Biochemist: The target is a CheW-like domain-containing protein from Magnetospirillum, possibly a single domain of it: MDAAAKGDGLAVVTFRLGGHSFGFGAEWVAEVVPNAWLARPPALPAMAAGLLDLGGTAITVLRGDLLLGLPEQSFGLDASILVMKGQKGRVGLLTGRVDGVRDLQSFTYQPVDGENNFQGCLRAQLVSDGFVVHLLDWPRMLGAEEQARLAEFEDRATQRLALWDDTPS

The starting design is a 76-residue minibinder: MEDIKKLVKEILKKLEKRPTAIIDLPSGYIFVYKLEDGSLEVKPQIRAKDLNNEEKRKEIKKYGREIKKELKELLQ

A model of the two together, with the target as the first chain:
């Protein structure tokens, strides 16, 4: 059973980045929003594009190109931020254009056993009609070191936003 | 139309503090950007779960157009 579970693994959110097509199981994606102005306070993690303020909560937005080991990309207003589900909060992932949601069953699933796996993030290759979507494994993309730095950074950023909300109206 | 005026007031309040305002609606999000030249850009965004829902896509785009129109009237 290559799709692991039938439930949340049935749909794939697909997007473009660095000349490639990638995807995540929809179960990992909370929202897809367009690129926005991002705050760049001091101590921003090296992989981060900045902070997105979504309803008073700071969400760290990571550079998808850097996490996947791709050449640095230019991101304009046509780029997207995938808001990913996380244990301590949501994390944003800056990508190119999101193409949509497709059924996993519309692809031929090919497990990965090679070395060219986008910094170890590749779960499988999804093949359809002569094109390939690189299915990523979100838990593998967010390593322990990056996860710890994000949690610390997000705690500080959220704390500062709360102080601003309490001071003046 | 009534909803539009309320949404625009909320957008302008948010833009006083930050250069991007985000409004969450049943059919999606509306992003409003305060650009360097002082102009505002309005970008409707459908929700991830509704990417293939044409009715909701039309609705959020309509909100985007109505919000942009009201913003122009208030800021001219």
């Amino acid at each position: 059973m290559d799709a692991a579970a039938k439930g949340d693994g049935l749909a794939v959110v697909t997007f473009r980045l660095g000349g490639h097509s990638f995807g995540f199981g929809a179960e990992w994606v909370a929202e897809v929003v367009p690129n926005a102005w991002l705050a760049r306070p001091p101590a921003l993690p090296a992989m981060a594009a900045g902070l997105l303020d979504l309803g008073g909560t700071a969400i760290t937005v990571l550079r998808g190109d850097l996490l996947l080991g791709l050449p640095e990309q230019s991101f304009g207003l046509d780029a997207s931020i995938l808001v990913m589900k996380g244990q301590k909060g949501r994390v944003g992932l800056l990508t190119g254009r999101v193409d949509g949601v497709r059924d996993l069953q519309s692809f031929t699933y090919q497990p990965v056993d090679g070395e060219n796996n986008f910094q170890g993030c590749l779960r499988a290759q999804l093949v359809s009609d002569g094109f390939v979507v690189h299915l990523l494994d979100w838990p593998r993309m967010l390593g322990a070191e990056e996860q710890a730095r994000l949690a610390e950074f997000e705690d500080r950023a959220t704390q500062r936003l709360a102080l601003w909300d309490d001071t003046p109206s | 139309m009534e909803d539009i005026k309320k949404l625009v007031k909320e957008i302008l309040k948010k833009l006083e503090k930050r250069p991007t305002a985000i409004i969450d609606l049943p059919s999606g999000y509306i992003f409003v950007y305060k650009l360097e030249d002082g102009s505002l850009e309005v970008k409707p965004q459908i929700r991830a779960k509704d990417l293939n829902n044409e009715e909701k896509r039309k609705e959020i785009k309509k909100y985007g157009r109505e919000i942009k129109k009201e913003l122009k009237e208030l800021l001219q």

What is the site like?

Structural biologist: It centres on target strand residues A30 to P34, largely nonpolar apart from E31, and the following loop, N35 to W37. Around them lie V13, A26, V29, L52 to G55, L77, V101, W164, D165 and T167. Every structure here is a computed model, and every binding outcome is a prediction rather than a measurement.

Biochemist: The first trial is Y29H, in the binder's second strand. Is complex formation favoured or disfavoured?

Structural biologist: The starting design has no reliable placement on the target, so Y29 has no assignable partners. The replacement is predicted to disfavour binding. Placement stays uncertain with histidine, so contacts offer no explanation.

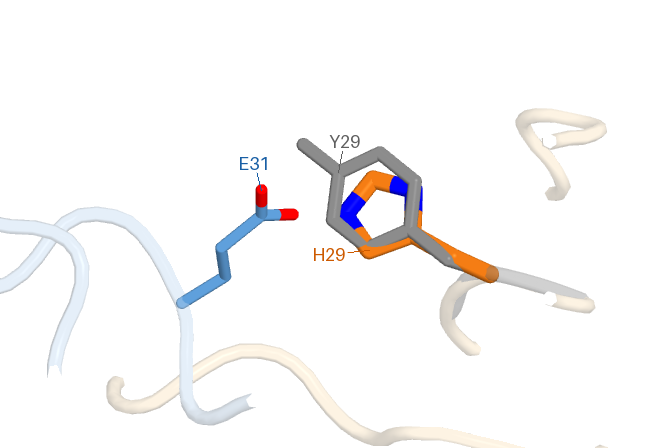
Y29H near target E31, with the old binder laid onto the new pose, the old side chain gray, the new one orange and target residues blue. Each close-up shows one of several predicted models, with close polar atoms joined by dashes; the text goes by what most predictions agree on, which may be fewer bonds.

Biochemist: Would you expect Q45D, in the third strand, to loosen the binder's hold?

Structural biologist: The glutamine's partners are likewise unknown. Yes, the predicted hold loosens. Aspartate is shorter and negatively charged, but without a dependable pose I can't say whether either matters.

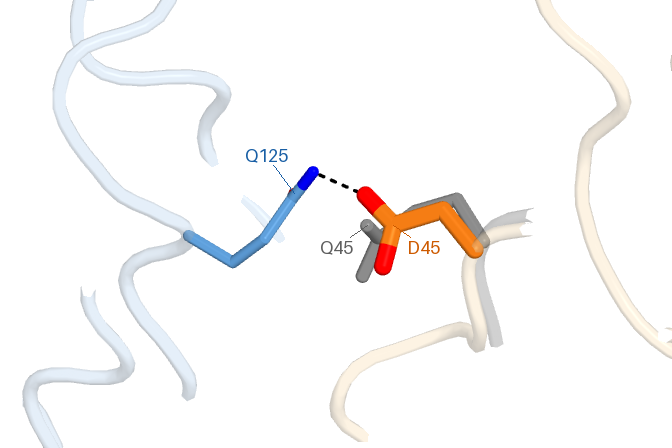
Q45D near target Q125, with the old binder laid onto the new pose.

Biochemist: Would swapping the incumbent, still the starting design, for the Y29V variant improve our hit?

Structural biologist: No, it's a predicted setback. Valine generally suits strands, but this variant finds no definite position on the target.

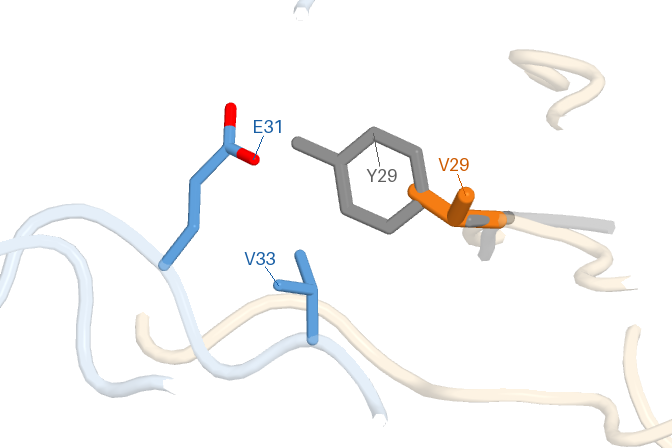
Y29V with target E31 and V33.

Biochemist: Is the effect of Y29I on affinity positive, negative or null?

Structural biologist: Negative, as computed, and the pose remains unresolved. Histidine, valine and isoleucine all trail tyrosine, which suggests that its large ring or hydroxyl is useful.

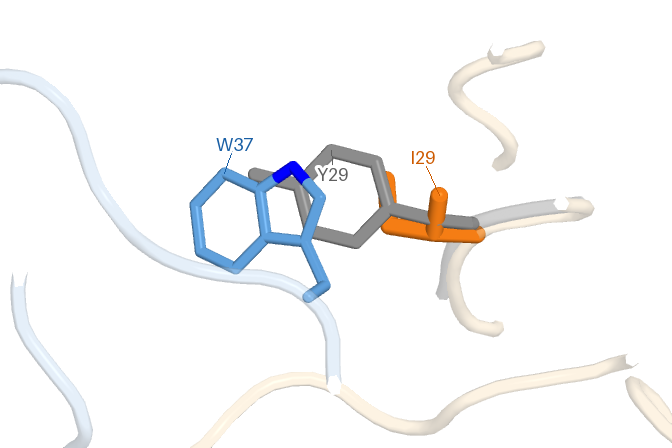
Y29I near target W37, with the old binder laid onto the new pose.

Biochemist: Back in the third strand, does Q45L favour or disfavour complex formation?

Structural biologist: It is predicted to disfavour it. Leucine makes the position nonpolar, but yields no trustworthy contacts to interpret.

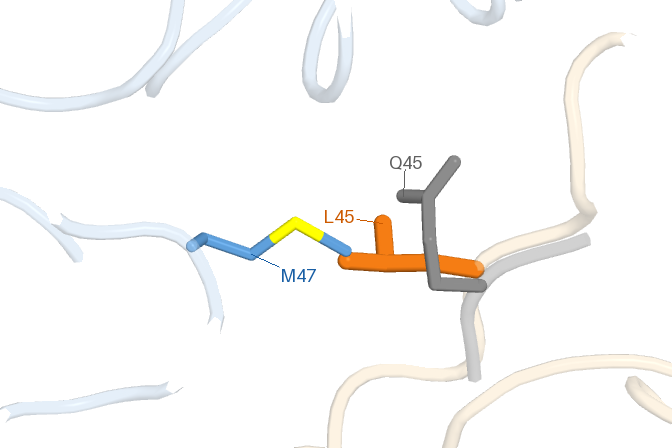
Q45L near target M47, with the old binder laid onto the new pose.

Biochemist: Would you expect I22M, in the binder's first strand, to loosen its hold?

Structural biologist: I can't assign partners to I22 either. Yes, the modelled hold loosens. Methionine is more flexible, but the complex is too uncertain to show a cause.

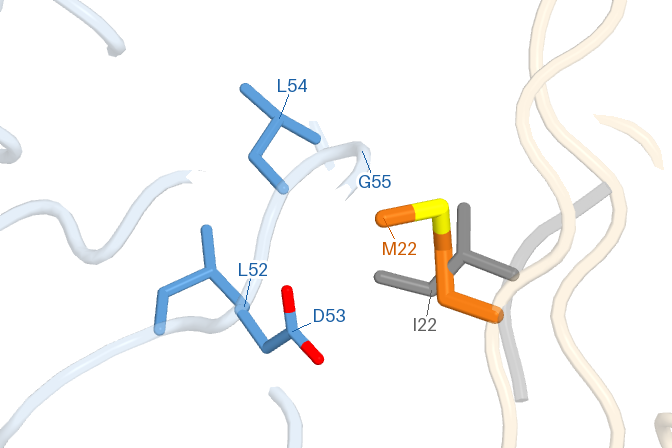
I22M with target L52, D53, L54 and G55.

Biochemist: Would I22G improve on the incumbent?

Structural biologist: No, a setback is predicted, again without a settled pose. Both replacements here give up a beta-branched side chain, which may help support the strand. The starting design stays.

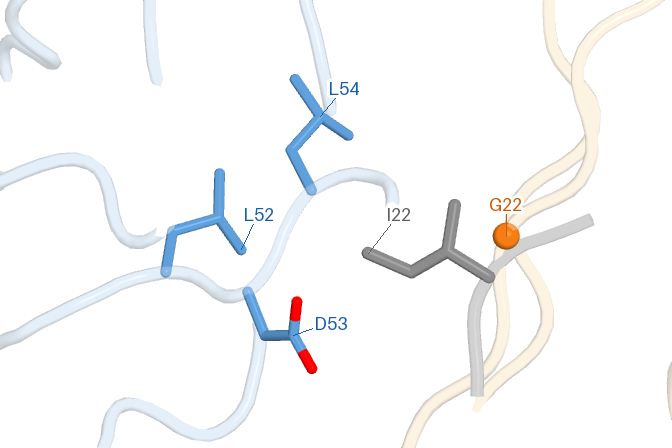
I22G with target L52, D53 and L54.

Biochemist: What is the effect of Q45V on affinity: positive, negative or null?

Structural biologist: Strongly positive in the prediction, and this becomes the incumbent. The binder now has a defined pose, with V45 resting against target V33 and P34. Since leucine fares worse than glutamine, being nonpolar is not enough. Valine's compact, beta-branched shape probably both suits the strand and fits this patch, where aspartate's charge would be unwelcome.

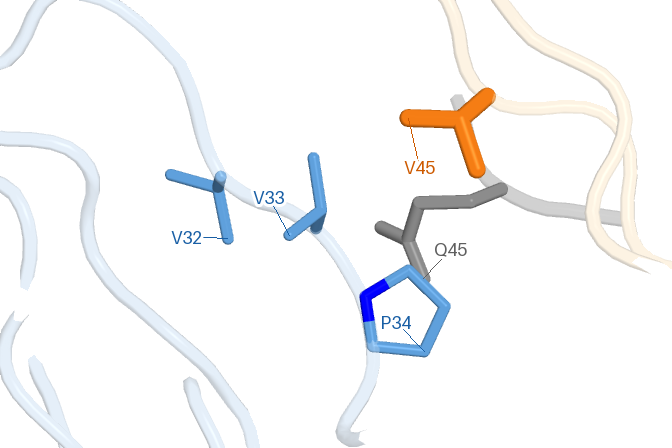
Q45V with target V32, V33 and P34.

Biochemist: With Q45V carried forward, is complex formation favoured or disfavoured by L51I?

Structural biologist: Binder L51, in a loop, only grazes target V101. Formation is favoured in the model, and the replacement is kept. Isoleucine makes similarly faint contact with V101, so the contacts don't explain the gain.

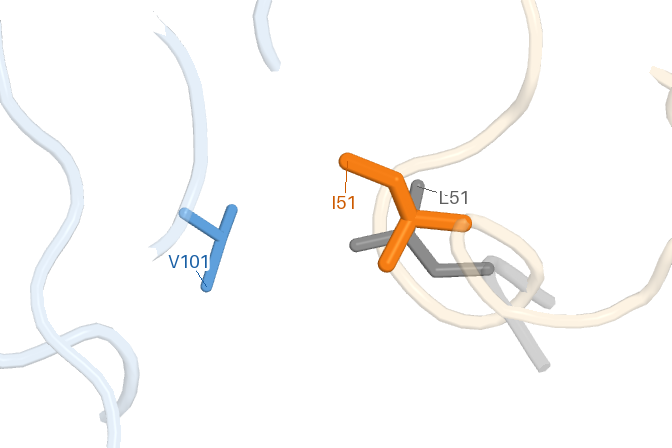
L51I with target V101.

Biochemist: Would you expect Y33I to loosen the hold?

Structural biologist: Binder Y33, in the second strand, hydrogen-bonds to the backbone of target N35 and lies against target L77. Yes, the predicted hold loosens greatly, and the binder loses its defined placement. Isoleucine has neither the ring nor the hydroxyl, so it probably cannot do tyrosine's two jobs.

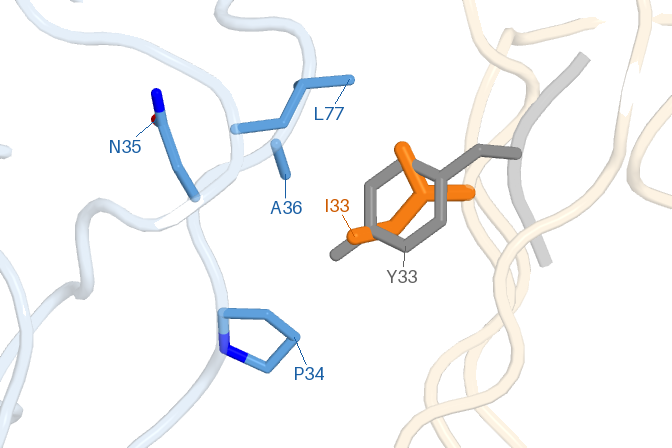
Y33I with target P34, N35, A36 and L77.

Biochemist: Would swapping the incumbent for the I46V variant improve our hit?

Structural biologist: Binder I46, in the third strand, just brushes target E31. No, it's a lateral change by prediction, and isoleucine stays. Valine brushes E31 too, suggesting that the extra methyl group adds little at the interface.

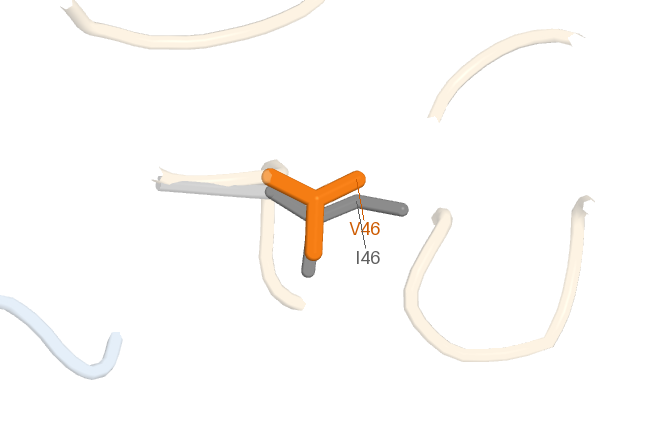
I46V, with no target residue close enough to be drawn.

Biochemist: Is the effect of R47Y on affinity positive, negative or null?

Structural biologist: Binder R47, in a loop, forms a salt bridge with target E31. The computed effect is strongly negative. Tyrosine scarcely reaches E31, the pose shifts, and binder D24 loses its contact with target G55. The charge pair probably helps hold the wider interface in position, which a neutral ring cannot do in the same way.

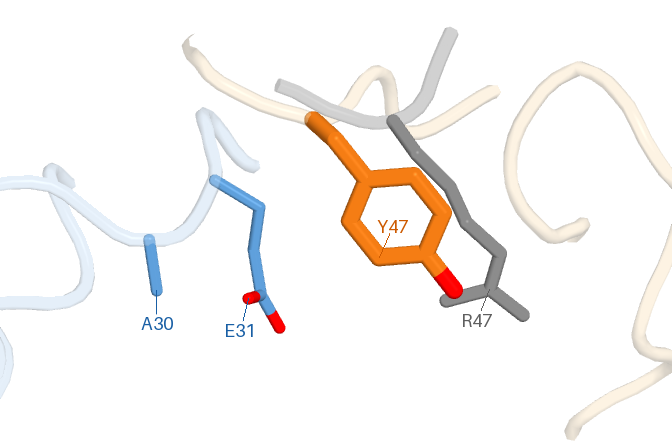
R47Y with target A30 and E31.

Biochemist: Is complex formation favoured or disfavoured by F31W?

Structural biologist: Binder F31, in the second strand, sits against target V33, P34 and A36. Formation is predicted to be heavily disfavoured. No reliable pose remains, and I infer that tryptophan's double ring is too bulky for a spot that accommodates phenylalanine.

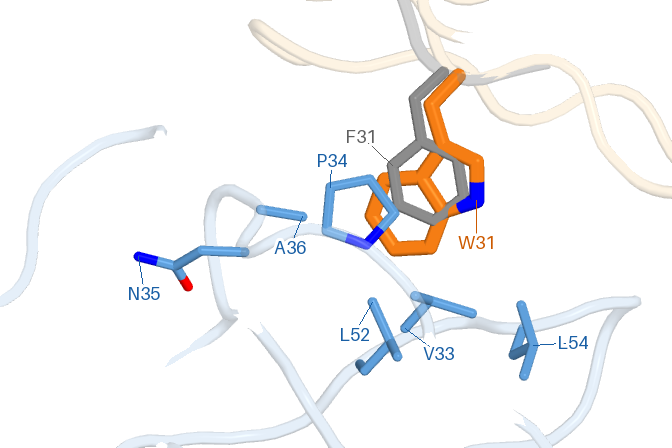
F31W with target V33, P34, N35, A36, L52 and L54.

Biochemist: Would you expect A48F to loosen the hold?

Structural biologist: Binder A48, in a loop, touches target E31 and hydrogen-bonds to it through its own backbone. No, the modelled hold tightens, and A48F joins Q45V+L51I in the incumbent. Phenylalanine keeps both interactions and also reaches target V13, A26, V29, A30, V32 and V101. It likely buries a nonpolar surface that alanine is too short to cover.

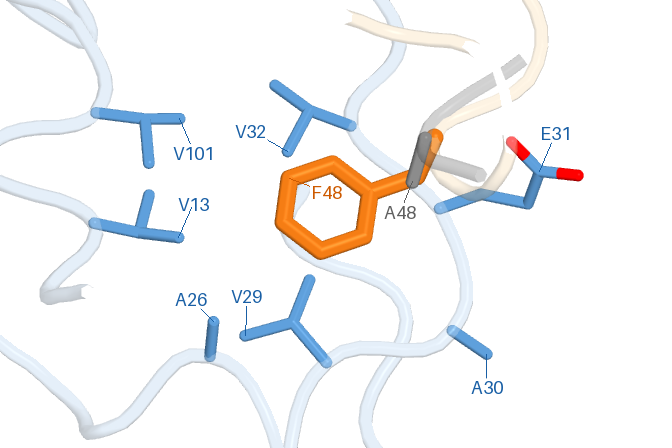
A48F with target V13, A26, V29, A30, E31, V32 and V101.

Biochemist: Would adding L35F improve on that incumbent?

Structural biologist: Binder L35, in the second strand, makes glancing contact with target L77. No, the prediction is a lateral change, so leucine stays. Phenylalanine lies more fully against L77, but apparently that extra contact is worth little.

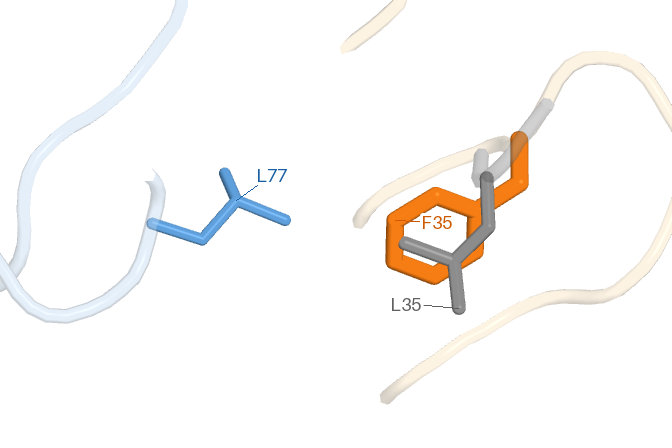
L35F with target L77.

Biochemist: Is T20I positive, negative or null for affinity?

Structural biologist: Binder T20, in the first strand, touches target A36 and hydrogen-bonds to the backbone of target W37. The expected effect is negative, so threonine stays. Isoleucine contacts both residues but cannot make that bond, and binder R18 loses its contact with W37. The added nonpolar surface probably fails to repay those losses.

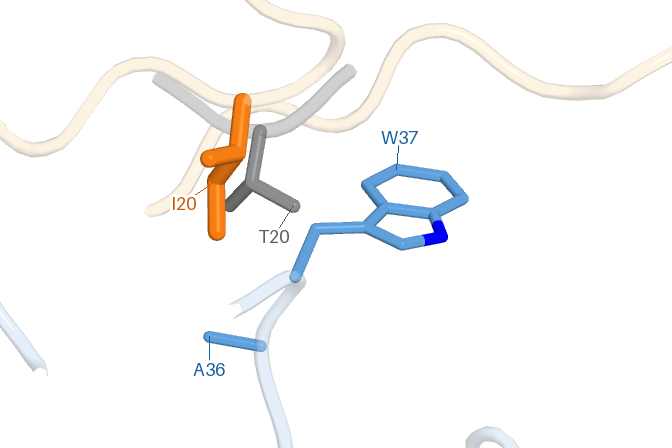
T20I with target A36 and W37.

Biochemist: Which design comes out best overall?

Structural biologist: Q45V+L51I+A48F, which has a confidently modelled interface and is predicted to bind far better than the start: MEDIKKLVKEILKKLEKRPTAIIDLPSGYIFVYKLEDGSLEVKPVIRFKDINNEEKRKEIKKYGREIKKELKELLQ

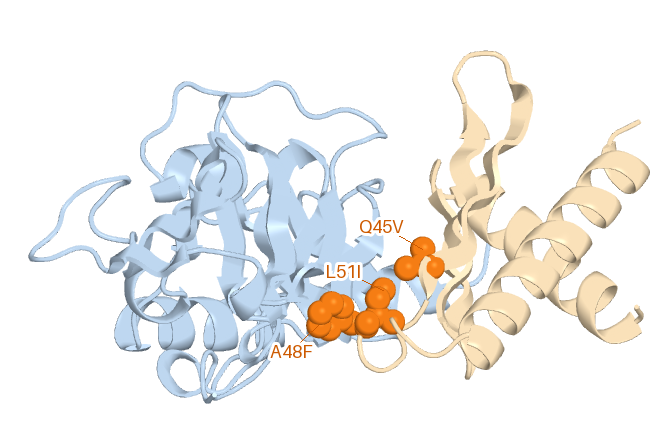
The whole final complex, with the target pale blue, the binder pale orange and the side chains changed by Q45V+L51I+A48F as orange spheres.

Biochemist: So what does this target want from a binder?

Structural biologist: The predictions favour nonpolar side chains sized to each patch. Target V33 and P34 take a compact valine at binder position 45 and phenylalanine at 31, while the surface around target V13, V32 and V101 has room for phenylalanine at 48. Isoleucine is preferred to leucine at 51, for unclear reasons.

They also favour polar anchors around that core. Binder R47 pairs with target E31, and binder Y33 and T20 hydrogen-bond to the target backbone at N35 and W37, respectively. In the final model, binder Y29 lies against target E31 and L54, which may explain the preference for tyrosine there.

Other contacts appear in that model but are untested by replacement. Binder R18 and P19 meet target W37, and R18 also forms a salt bridge with target D165. Binder D24 touches target G55, and binder K43 touches target P34 and bonds to the backbone of target L77.

Biochemist: And what should a designer avoid?

Structural biologist: The predictions argue against trading a hydrogen bond or salt bridge for nonpolar contact at binder positions 20, 33 and 47. They also disfavour tryptophan at 31, glutamine, aspartate or leucine at 45 and, judging only from the poorly placed starting design, smaller residues at 29 and methionine or glycine at 22. Extra bulk is favoured where it reaches uncovered nonpolar surface and leaves the polar anchors intact.